# Nanobody variants against 4a-hydroxytetrahydrobiopterin dehydratase

The target is 4a-hydroxytetrahydrobiopterin dehydratase from Candidatus Nanohaloarchaeota archaeon SVXNc.

Target sequence: MSEEPLAEDEVDRKLQELEIWGQVGDKLATEIEFNSYKEAVFFANTVFSVAEKQFHHPKVTVEYGSVIIDVTTHEAEGLTEKDFAFAKEVEENLGEMDWS

Starting nanobody, numbered sequentially along its chain: QVQLVESGGGLVQAGGSLTLSCVASGRTDRIFSMGWFRQAPGKEREFVAAIKWRSGSTNYADSVKGRFTISRDDAKNTVYLQMNSLKPEETAVYYCAATMTPYSLDDIDNVEYWGQGTQVTVSS

This is the structural model for those sequences.
Amino acid sequence: MSEEPLAEDEVDRKLQELEIWGQVGDKLATEIEFNSYKEAVFFANTVFSVAEKQFHHPKVTVEYGSVIIDVTTHEAEGLTEKDFAFAKEVEENLGEMDWS
Amino acid sequence: QVQLVESGGGLVQAGGSLTLSCVASGRTDRIFSMGWFRQAPGKEREFVAAIKWRSGSTNYADSVKGRFTISRDDAKNTVYLQMNSLKPEETAVYYCAATMTPYSLDDIDNVEYWGQGTQVTVSS
């Protein structure tokens, strides 16, 4: 059963509840900078754990000092509550780490 | 869909201070970050500073750290650049920049919107 995508005004409202995520096309995206590749890898592994926990899987790109994450609901051809739940948990995990 | 208007440029003596302002209008609810670039005569446009709108996180070019401060006023859709201890080599046109994407503004290719620019001239 496919989900329907959220309307644009609902997406706008939900984006205001997030600090590090923005919309790029039909995806939520973020770019998070780290002081080292080791830190980027540790955070990427956290993201993988969230993805398996929620059974909602992003694209994750790990660069030397950054992690780029894109997430969308493919079966809805847009953004759904699942994307925002994912984004929120990733943001919460980032806030609990002491990387600064 | 976003218009950026700079103000506050002018002539200042070396060691002096200026505050630049950039007012955004249009689809300002979607702006992710705003910032400043500058272009000196005969040089490429270079990153100066940026601020992420919701988080307040700031980023500065190494050459201006400790002397320049970027800040925002949410109610006015305005970003400010406080420039202290100005040097003659900082004479340039200063451009306001913005993006609706979460990608870093220190990469000029990520800039989606530009202002018209405001001239800053630092005399020795």

All structures and binding effects here are computed estimates, and none has been tested by experiment.

## The CDR loops along the target's strands and adjoining loop

The change p.Ser104Thr, in the binder's CDR3, is computed to be unfavorable against the starting design, which is the first baseline. Threonine keeps serine's backbone hydrogen bond to target Glu31 and adds packing against target Glu31 and Glu33, while binder Arg27 loses its salt bridge to target Asp12. The branched side chain may fit awkwardly here despite the extra contact.

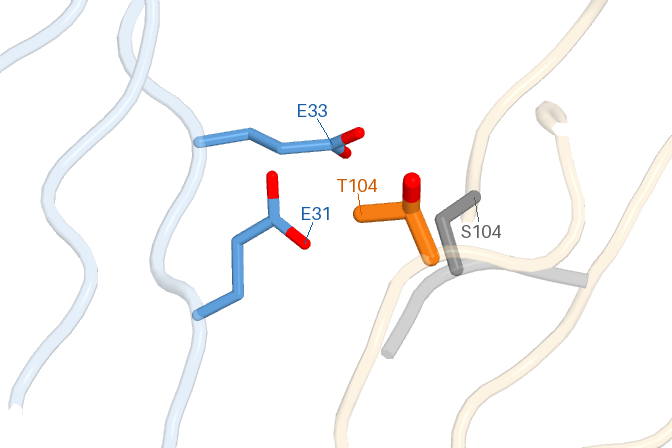
The change p.Ser104Thr beside target Glu31 and Glu33, with the old side chain gray, the new one orange and target residues blue. In every panel, a dashed line is a polar contact in that particular model; the text follows the consensus of the predictions, so the two can differ.

With p.Phe32Gln in CDR1, predicted binding is essentially unchanged. Phenylalanine rests on target Ile20, Trp21 and Gly22, whereas glutamine only grazes the last two. Binder Ser104 gains a hydrogen bond to target Glu33 as other CDR1 contacts fall away. The aromatic ring seems dispensable.

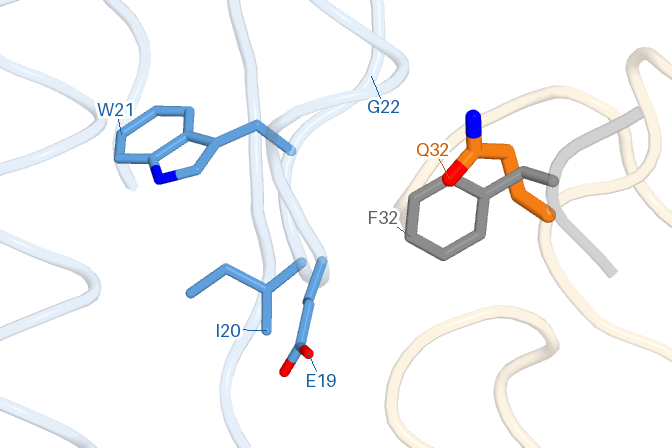
The change p.Phe32Gln with target Glu19, Ile20, Trp21 and Gly22.

In CDR2, p.Ser55Asn is computed to be neutral. Asparagine lies against target Glu19, which serine hardly reaches, but this brings no evident benefit. The baseline stays.

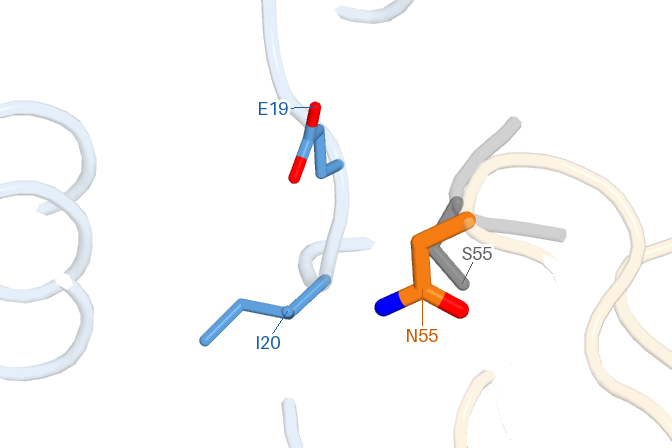
The change p.Ser55Asn near target Glu19 and Ile20.

The p.Phe32Pro variant is much less likely to bind, by the model. No reliable placement emerges to compare with phenylalanine's contacts on target Ile20 through Gly22. Since glutamine is tolerated, the likely problem is proline's constrained backbone, which may distort CDR1.

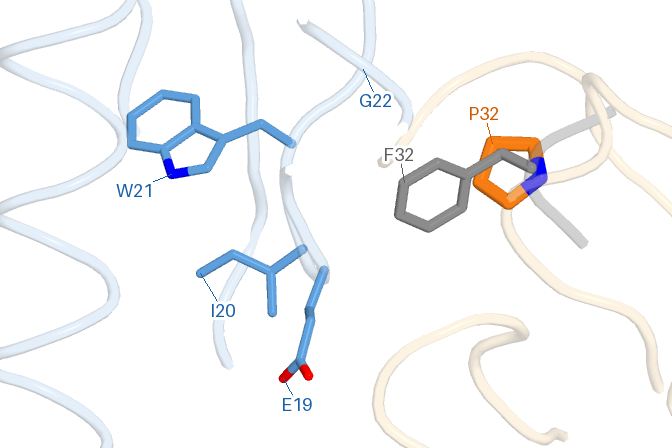
The change p.Phe32Pro alongside target Glu19 through Gly22.

Predicted binding holds steady with p.Ser104Arg. Arginine retains the backbone hydrogen bond to target Glu31, packs against that residue and forms a salt bridge with target Glu33. The charges are complementary, but the gain may be offset elsewhere: binder Arg27 parts from target Asp12, and binder Phe32 from target Trp21.

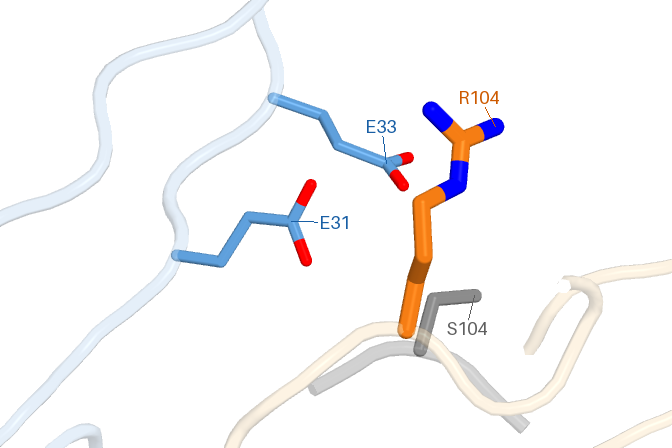
The change p.Ser104Arg with target Glu31 and Glu33.

For p.Pro102Leu in CDR3, predicted binding is sharply reduced. Proline nestles against target Gly22, Val24, Ala29 and Thr30, while the leucine variant has no dependable bound arrangement. Proline's compact ring probably suits this surface of small residues and may also hold the loop in shape.

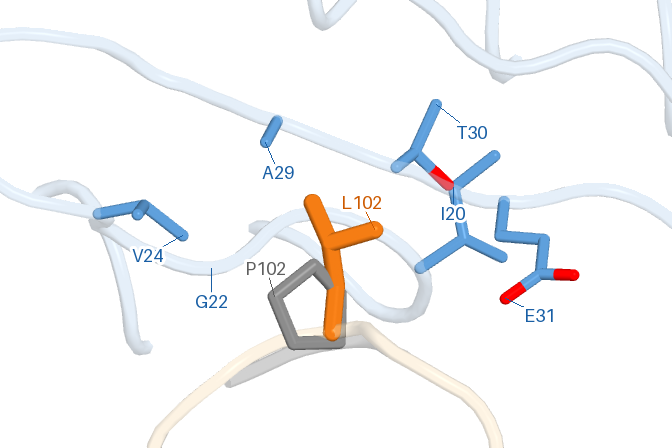
The change p.Pro102Leu, overlaid on the earlier design's pose, with target Ile20, Gly22, Val24, Ala29, Thr30 and Glu31.

## The CDR2 rim and the CDR3 contact patch

The change p.Ser55His is computed to be favorable and enters the baseline. Where serine only skims target Glu19, histidine packs against target Glu19, Ile20 and Trp99, although binder Phe32 loses touch with target Gly22. A polar ring could suit this mix of acidic and hydrophobic neighbors.

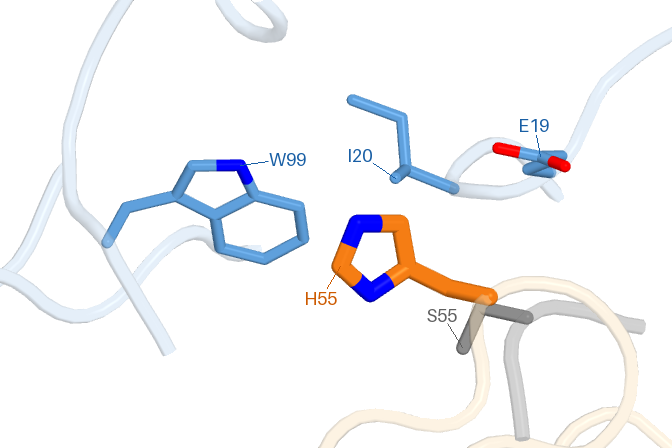
The change p.Ser55His among target Glu19, Ile20 and Trp99.

Against this new baseline, p.His55Ala leaves predicted binding about the same. Alanine gives up the ring's packing and scarcely meets target Glu19, while binder Arg54 trades contact with target Glu19 for a hydrogen bond to the backbone of target Trp21. Histidine stays, but this result casts doubt on its packing as the reason for the earlier gain.

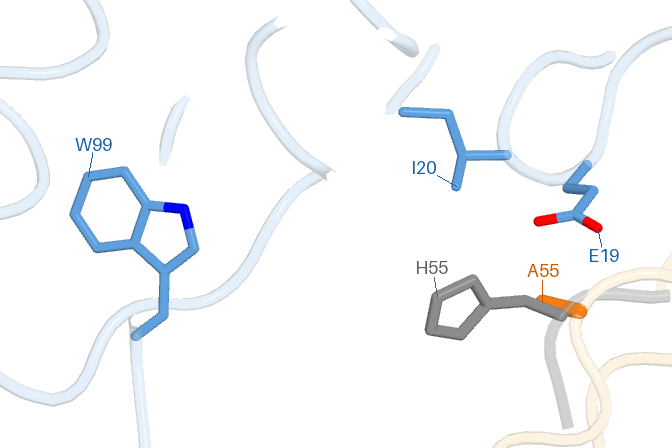
The change p.His55Ala with target Glu19, Ile20 and Trp99.

The model finds p.Pro102Trp far less likely to bind. It yields no credible complex to replace proline's fit on target Gly22, Val24, Ala29 and Thr30. As with leucine, added bulk, lost loop rigidity or both could be responsible.

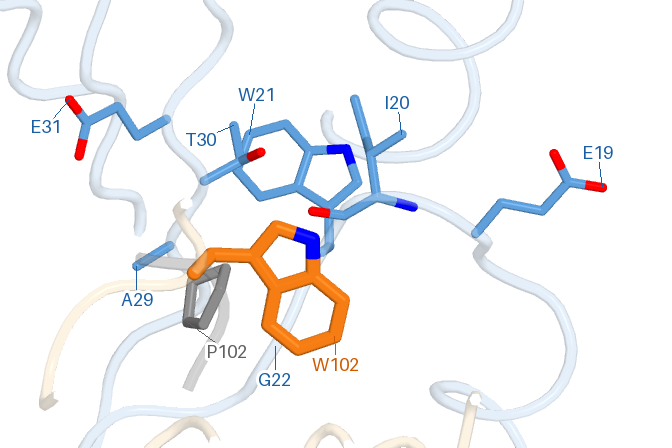
The change p.Pro102Trp with target Glu19 through Gly22 and Ala29 through Glu31.

Predicted binding is effectively unchanged by p.Ser104Lys. Lysine keeps the backbone hydrogen bond to target Glu31, lies along both target Glu31 and Glu33, and forms a salt bridge with the latter. As with arginine, pairing charges brings no net gain, perhaps because surface glutamates are already well solvated. Serine remains.

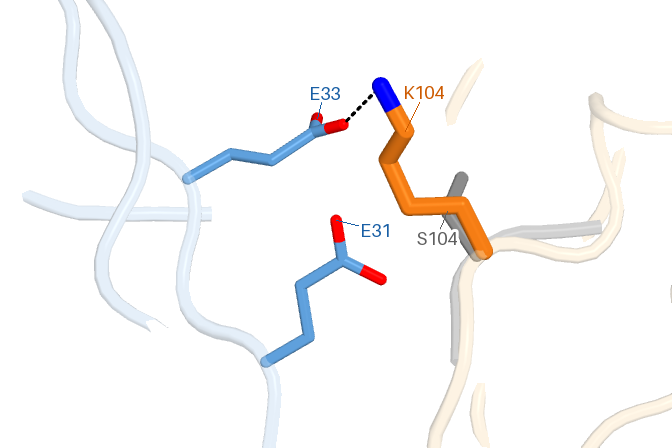
The change p.Ser104Lys beside target Glu31 and Glu33.

## The target's helix and loop, and the neighboring CDR3

In CDR1, p.Asp29Glu is computed to be roughly neutral. Aspartate's backbone hydrogen bond to target Gln16 disappears, and the longer glutamate presses against target Asp12, placing like charges together. Binder Arg27 also loses its salt bridge to target Asp12, and binder Ser104 its backbone bond to target Glu31. The contacts do not explain why this costs so little.

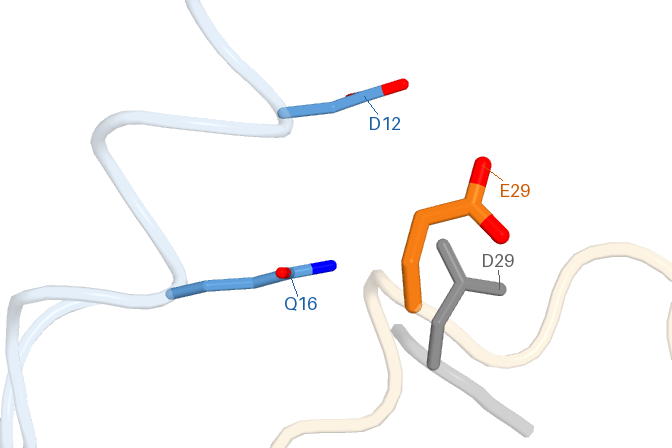
The change p.Asp29Glu near target Asp12 and Gln16.

With p.Arg54Thr in CDR2, predicted binding is reduced. Arginine spans target Gln16 and Glu19, whereas the shorter threonine reaches only Glu19, packing on it and hydrogen bonding to its backbone. Contacts shift elsewhere too: binder Tyr103 gains target Ile68 and Asp70, while binder Thr101 leaves target Val24. Arginine's reach toward the helix appears to matter.

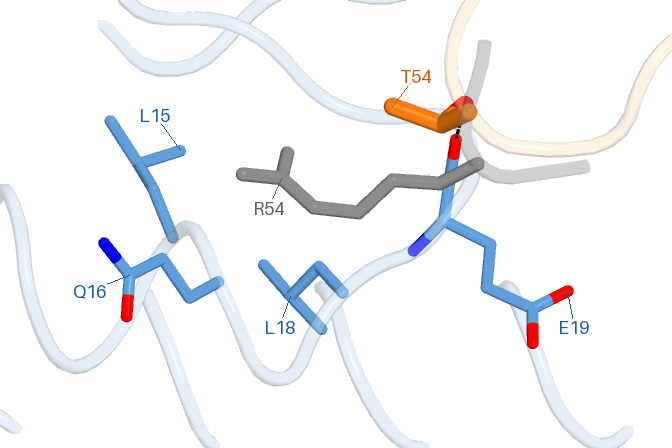
The change p.Arg54Thr with target Leu15, Gln16, Leu18 and Glu19.

Predicted binding is improved by p.Met100Glu in CDR3, which joins His55 in the baseline. Neither methionine nor glutamate makes a lasting target contact, so the effect is probably indirect, perhaps through loop positioning. Binder Lys52 gains a hydrogen bond to the backbone of target Glu31 and a salt bridge with target Glu33, and binder Asn59 settles against that same Glu33. Meanwhile, CDR1 gives up its bonds to target Asp12 and Gln16.

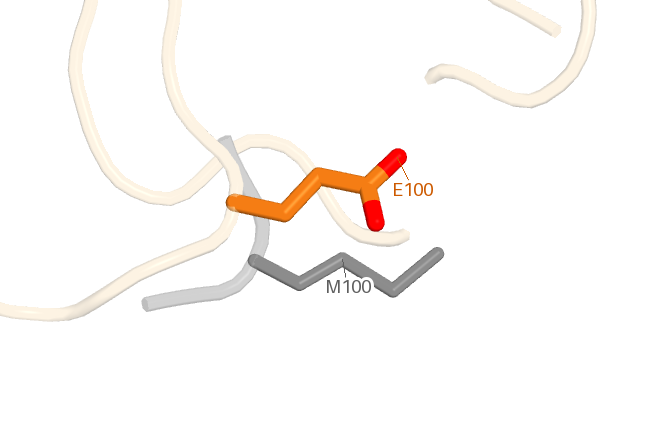
The change p.Met100Glu, with no target residue close enough to be drawn.

The change p.Arg54Phe is computed to be strongly unfavorable. In the current baseline, arginine hydrogen bonds to the backbones of target Leu15, Gln16 and Leu18 and packs against target Gln16 and Glu19. Phenylalanine merely brushes Glu19, and binder His55 loses its contact there. A nonpolar ring cannot donate hydrogen bonds to backbone carbonyls, which plausibly explains the drop.

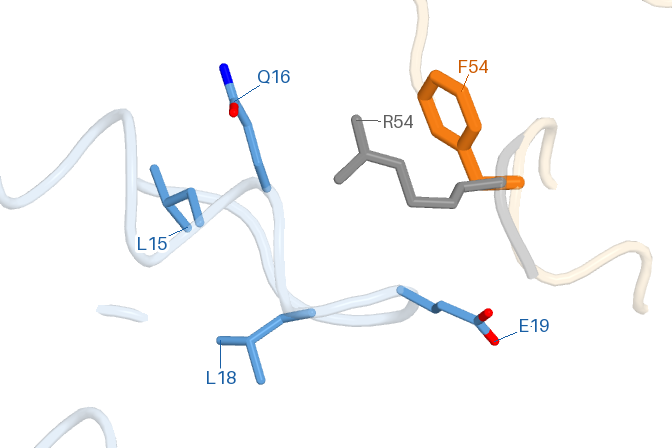
The change p.Arg54Phe beside target Leu15, Gln16, Leu18 and Glu19.

## The strand surface and CDR2 around position 54

The p.Tyr103Asn variant, altered in CDR3, is much less likely to bind, by the model. Tyrosine covers target Val24, Ala29 and Ile68 and hydrogen bonds to target Asp70, while asparagine gives no trustworthy docking. The small amide probably can neither cover this hydrophobic patch nor reach the acid beyond it.

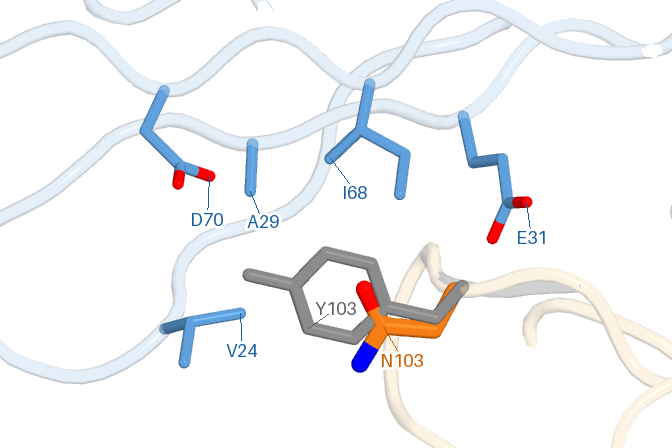
The change p.Tyr103Asn, overlaid on the earlier design's pose, with target Val24, Ala29, Glu31, Ile68 and Asp70.

Repeated on the current baseline, p.Ser104Thr again reduces predicted binding. Threonine preserves the contacts with target Glu31 but replaces serine's hydrogen bond to target Glu33 with packing. Binder Lys52 and Asn59 lose their holds on this strand, though binder Arg30 regains a salt bridge to target Asp12. With unbranched arginine and lysine tolerated earlier, branching next to the backbone is the likely difficulty.

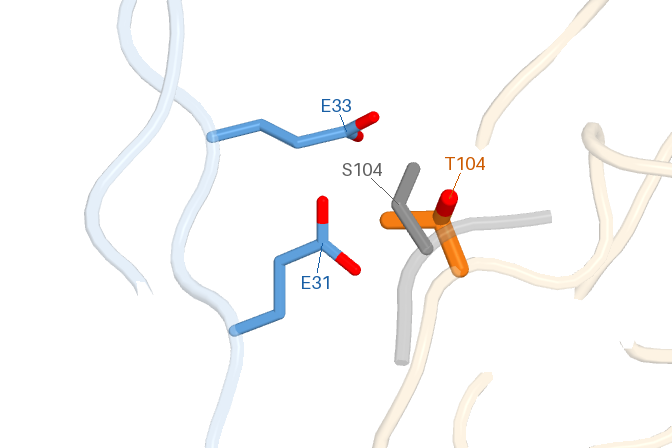
The change p.Ser104Thr with target Glu31 and Glu33.

For p.Arg54Tyr, predicted binding falls steeply. The model cannot place this variant with confidence, so nothing is seen to replace arginine's bonds to the backbones of target Leu15, Gln16 and Leu18. A hydroxyl on a rigid ring seems a poor substitute for a flexible chain ending in a guanidinium group.

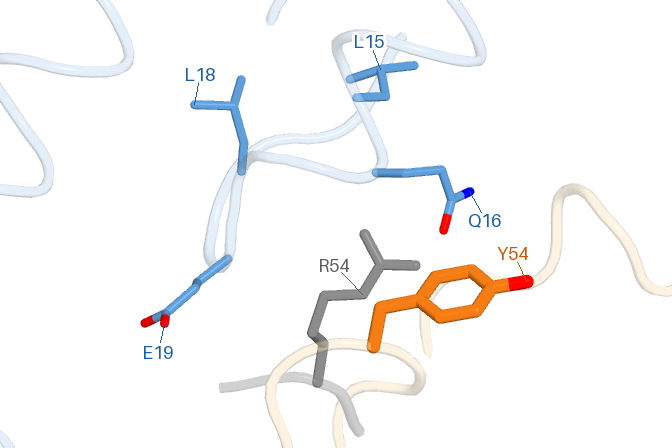
The change p.Arg54Tyr near target Leu15, Gln16, Leu18 and Glu19.

The change p.Trp53Leu in CDR2 is computed to be favorable and is kept. Neither residue touches the target consistently, so contacts offer no explanation. The smaller side chain might help the loop present its neighbors, binder Lys52 and Arg54.

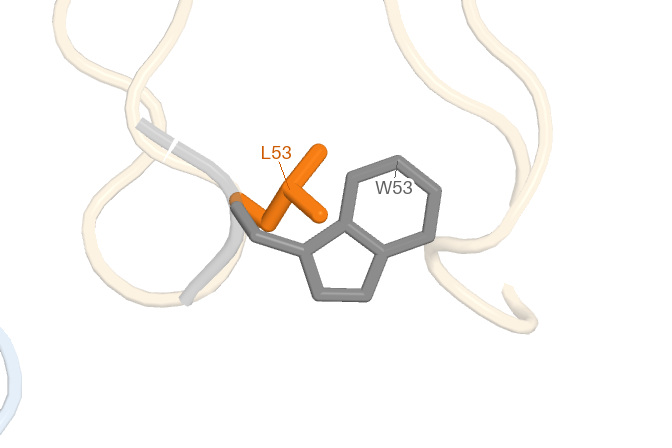
The change p.Trp53Leu, with no target residue near enough to be shown.

## The interface as a whole

The best design carries p.Ser55His, p.Met100Glu and p.Trp53Leu. Its predicted binding is greatly improved over the start, with moderate confidence in the modeled interface.

Final sequence: QVQLVESGGGLVQAGGSLTLSCVASGRTDRIFSMGWFRQAPGKEREFVAAIKLRHGSTNYADSVKGRFTISRDDAKNTVYLQMNSLKPEETAVYYCAATETPYSLDDIDNVEYWGQGTQVTVSS

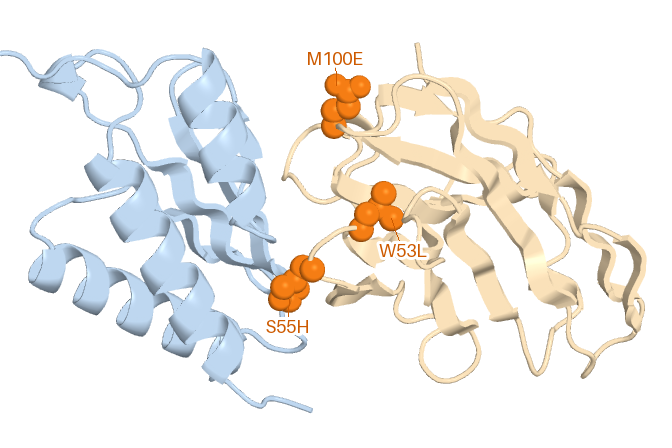
The final complex, with the target pale blue, the binder pale orange and side chains that differ from the start as orange spheres.

The predictions favor an interface carried by binder positions 54, 102 and 103. Position 54 suits arginine, a long hydrogen bond donor that reaches the target backbone where the helix runs into a loop. Position 102 suits compact proline against target Gly22, Val24, Ala29 and Thr30. Position 103 suits tyrosine, with its ring on the hydrophobic patch and its hydroxyl toward target Asp70.

Around this core, the model favors an unbranched residue at binder position 104, with Lys52 and Asn59 helping to engage target Glu31 and Glu33. It also favors Leu53 and Glu100, neither in steady target contact, and His55, although alanine does about as well there. Salt bridges from CDR1 to target Asp12 appear expendable. The predictions argue against aromatic rings or threonine at binder position 54, bulky replacements at 102, a small amide at 103, threonine at 104 and proline at 32.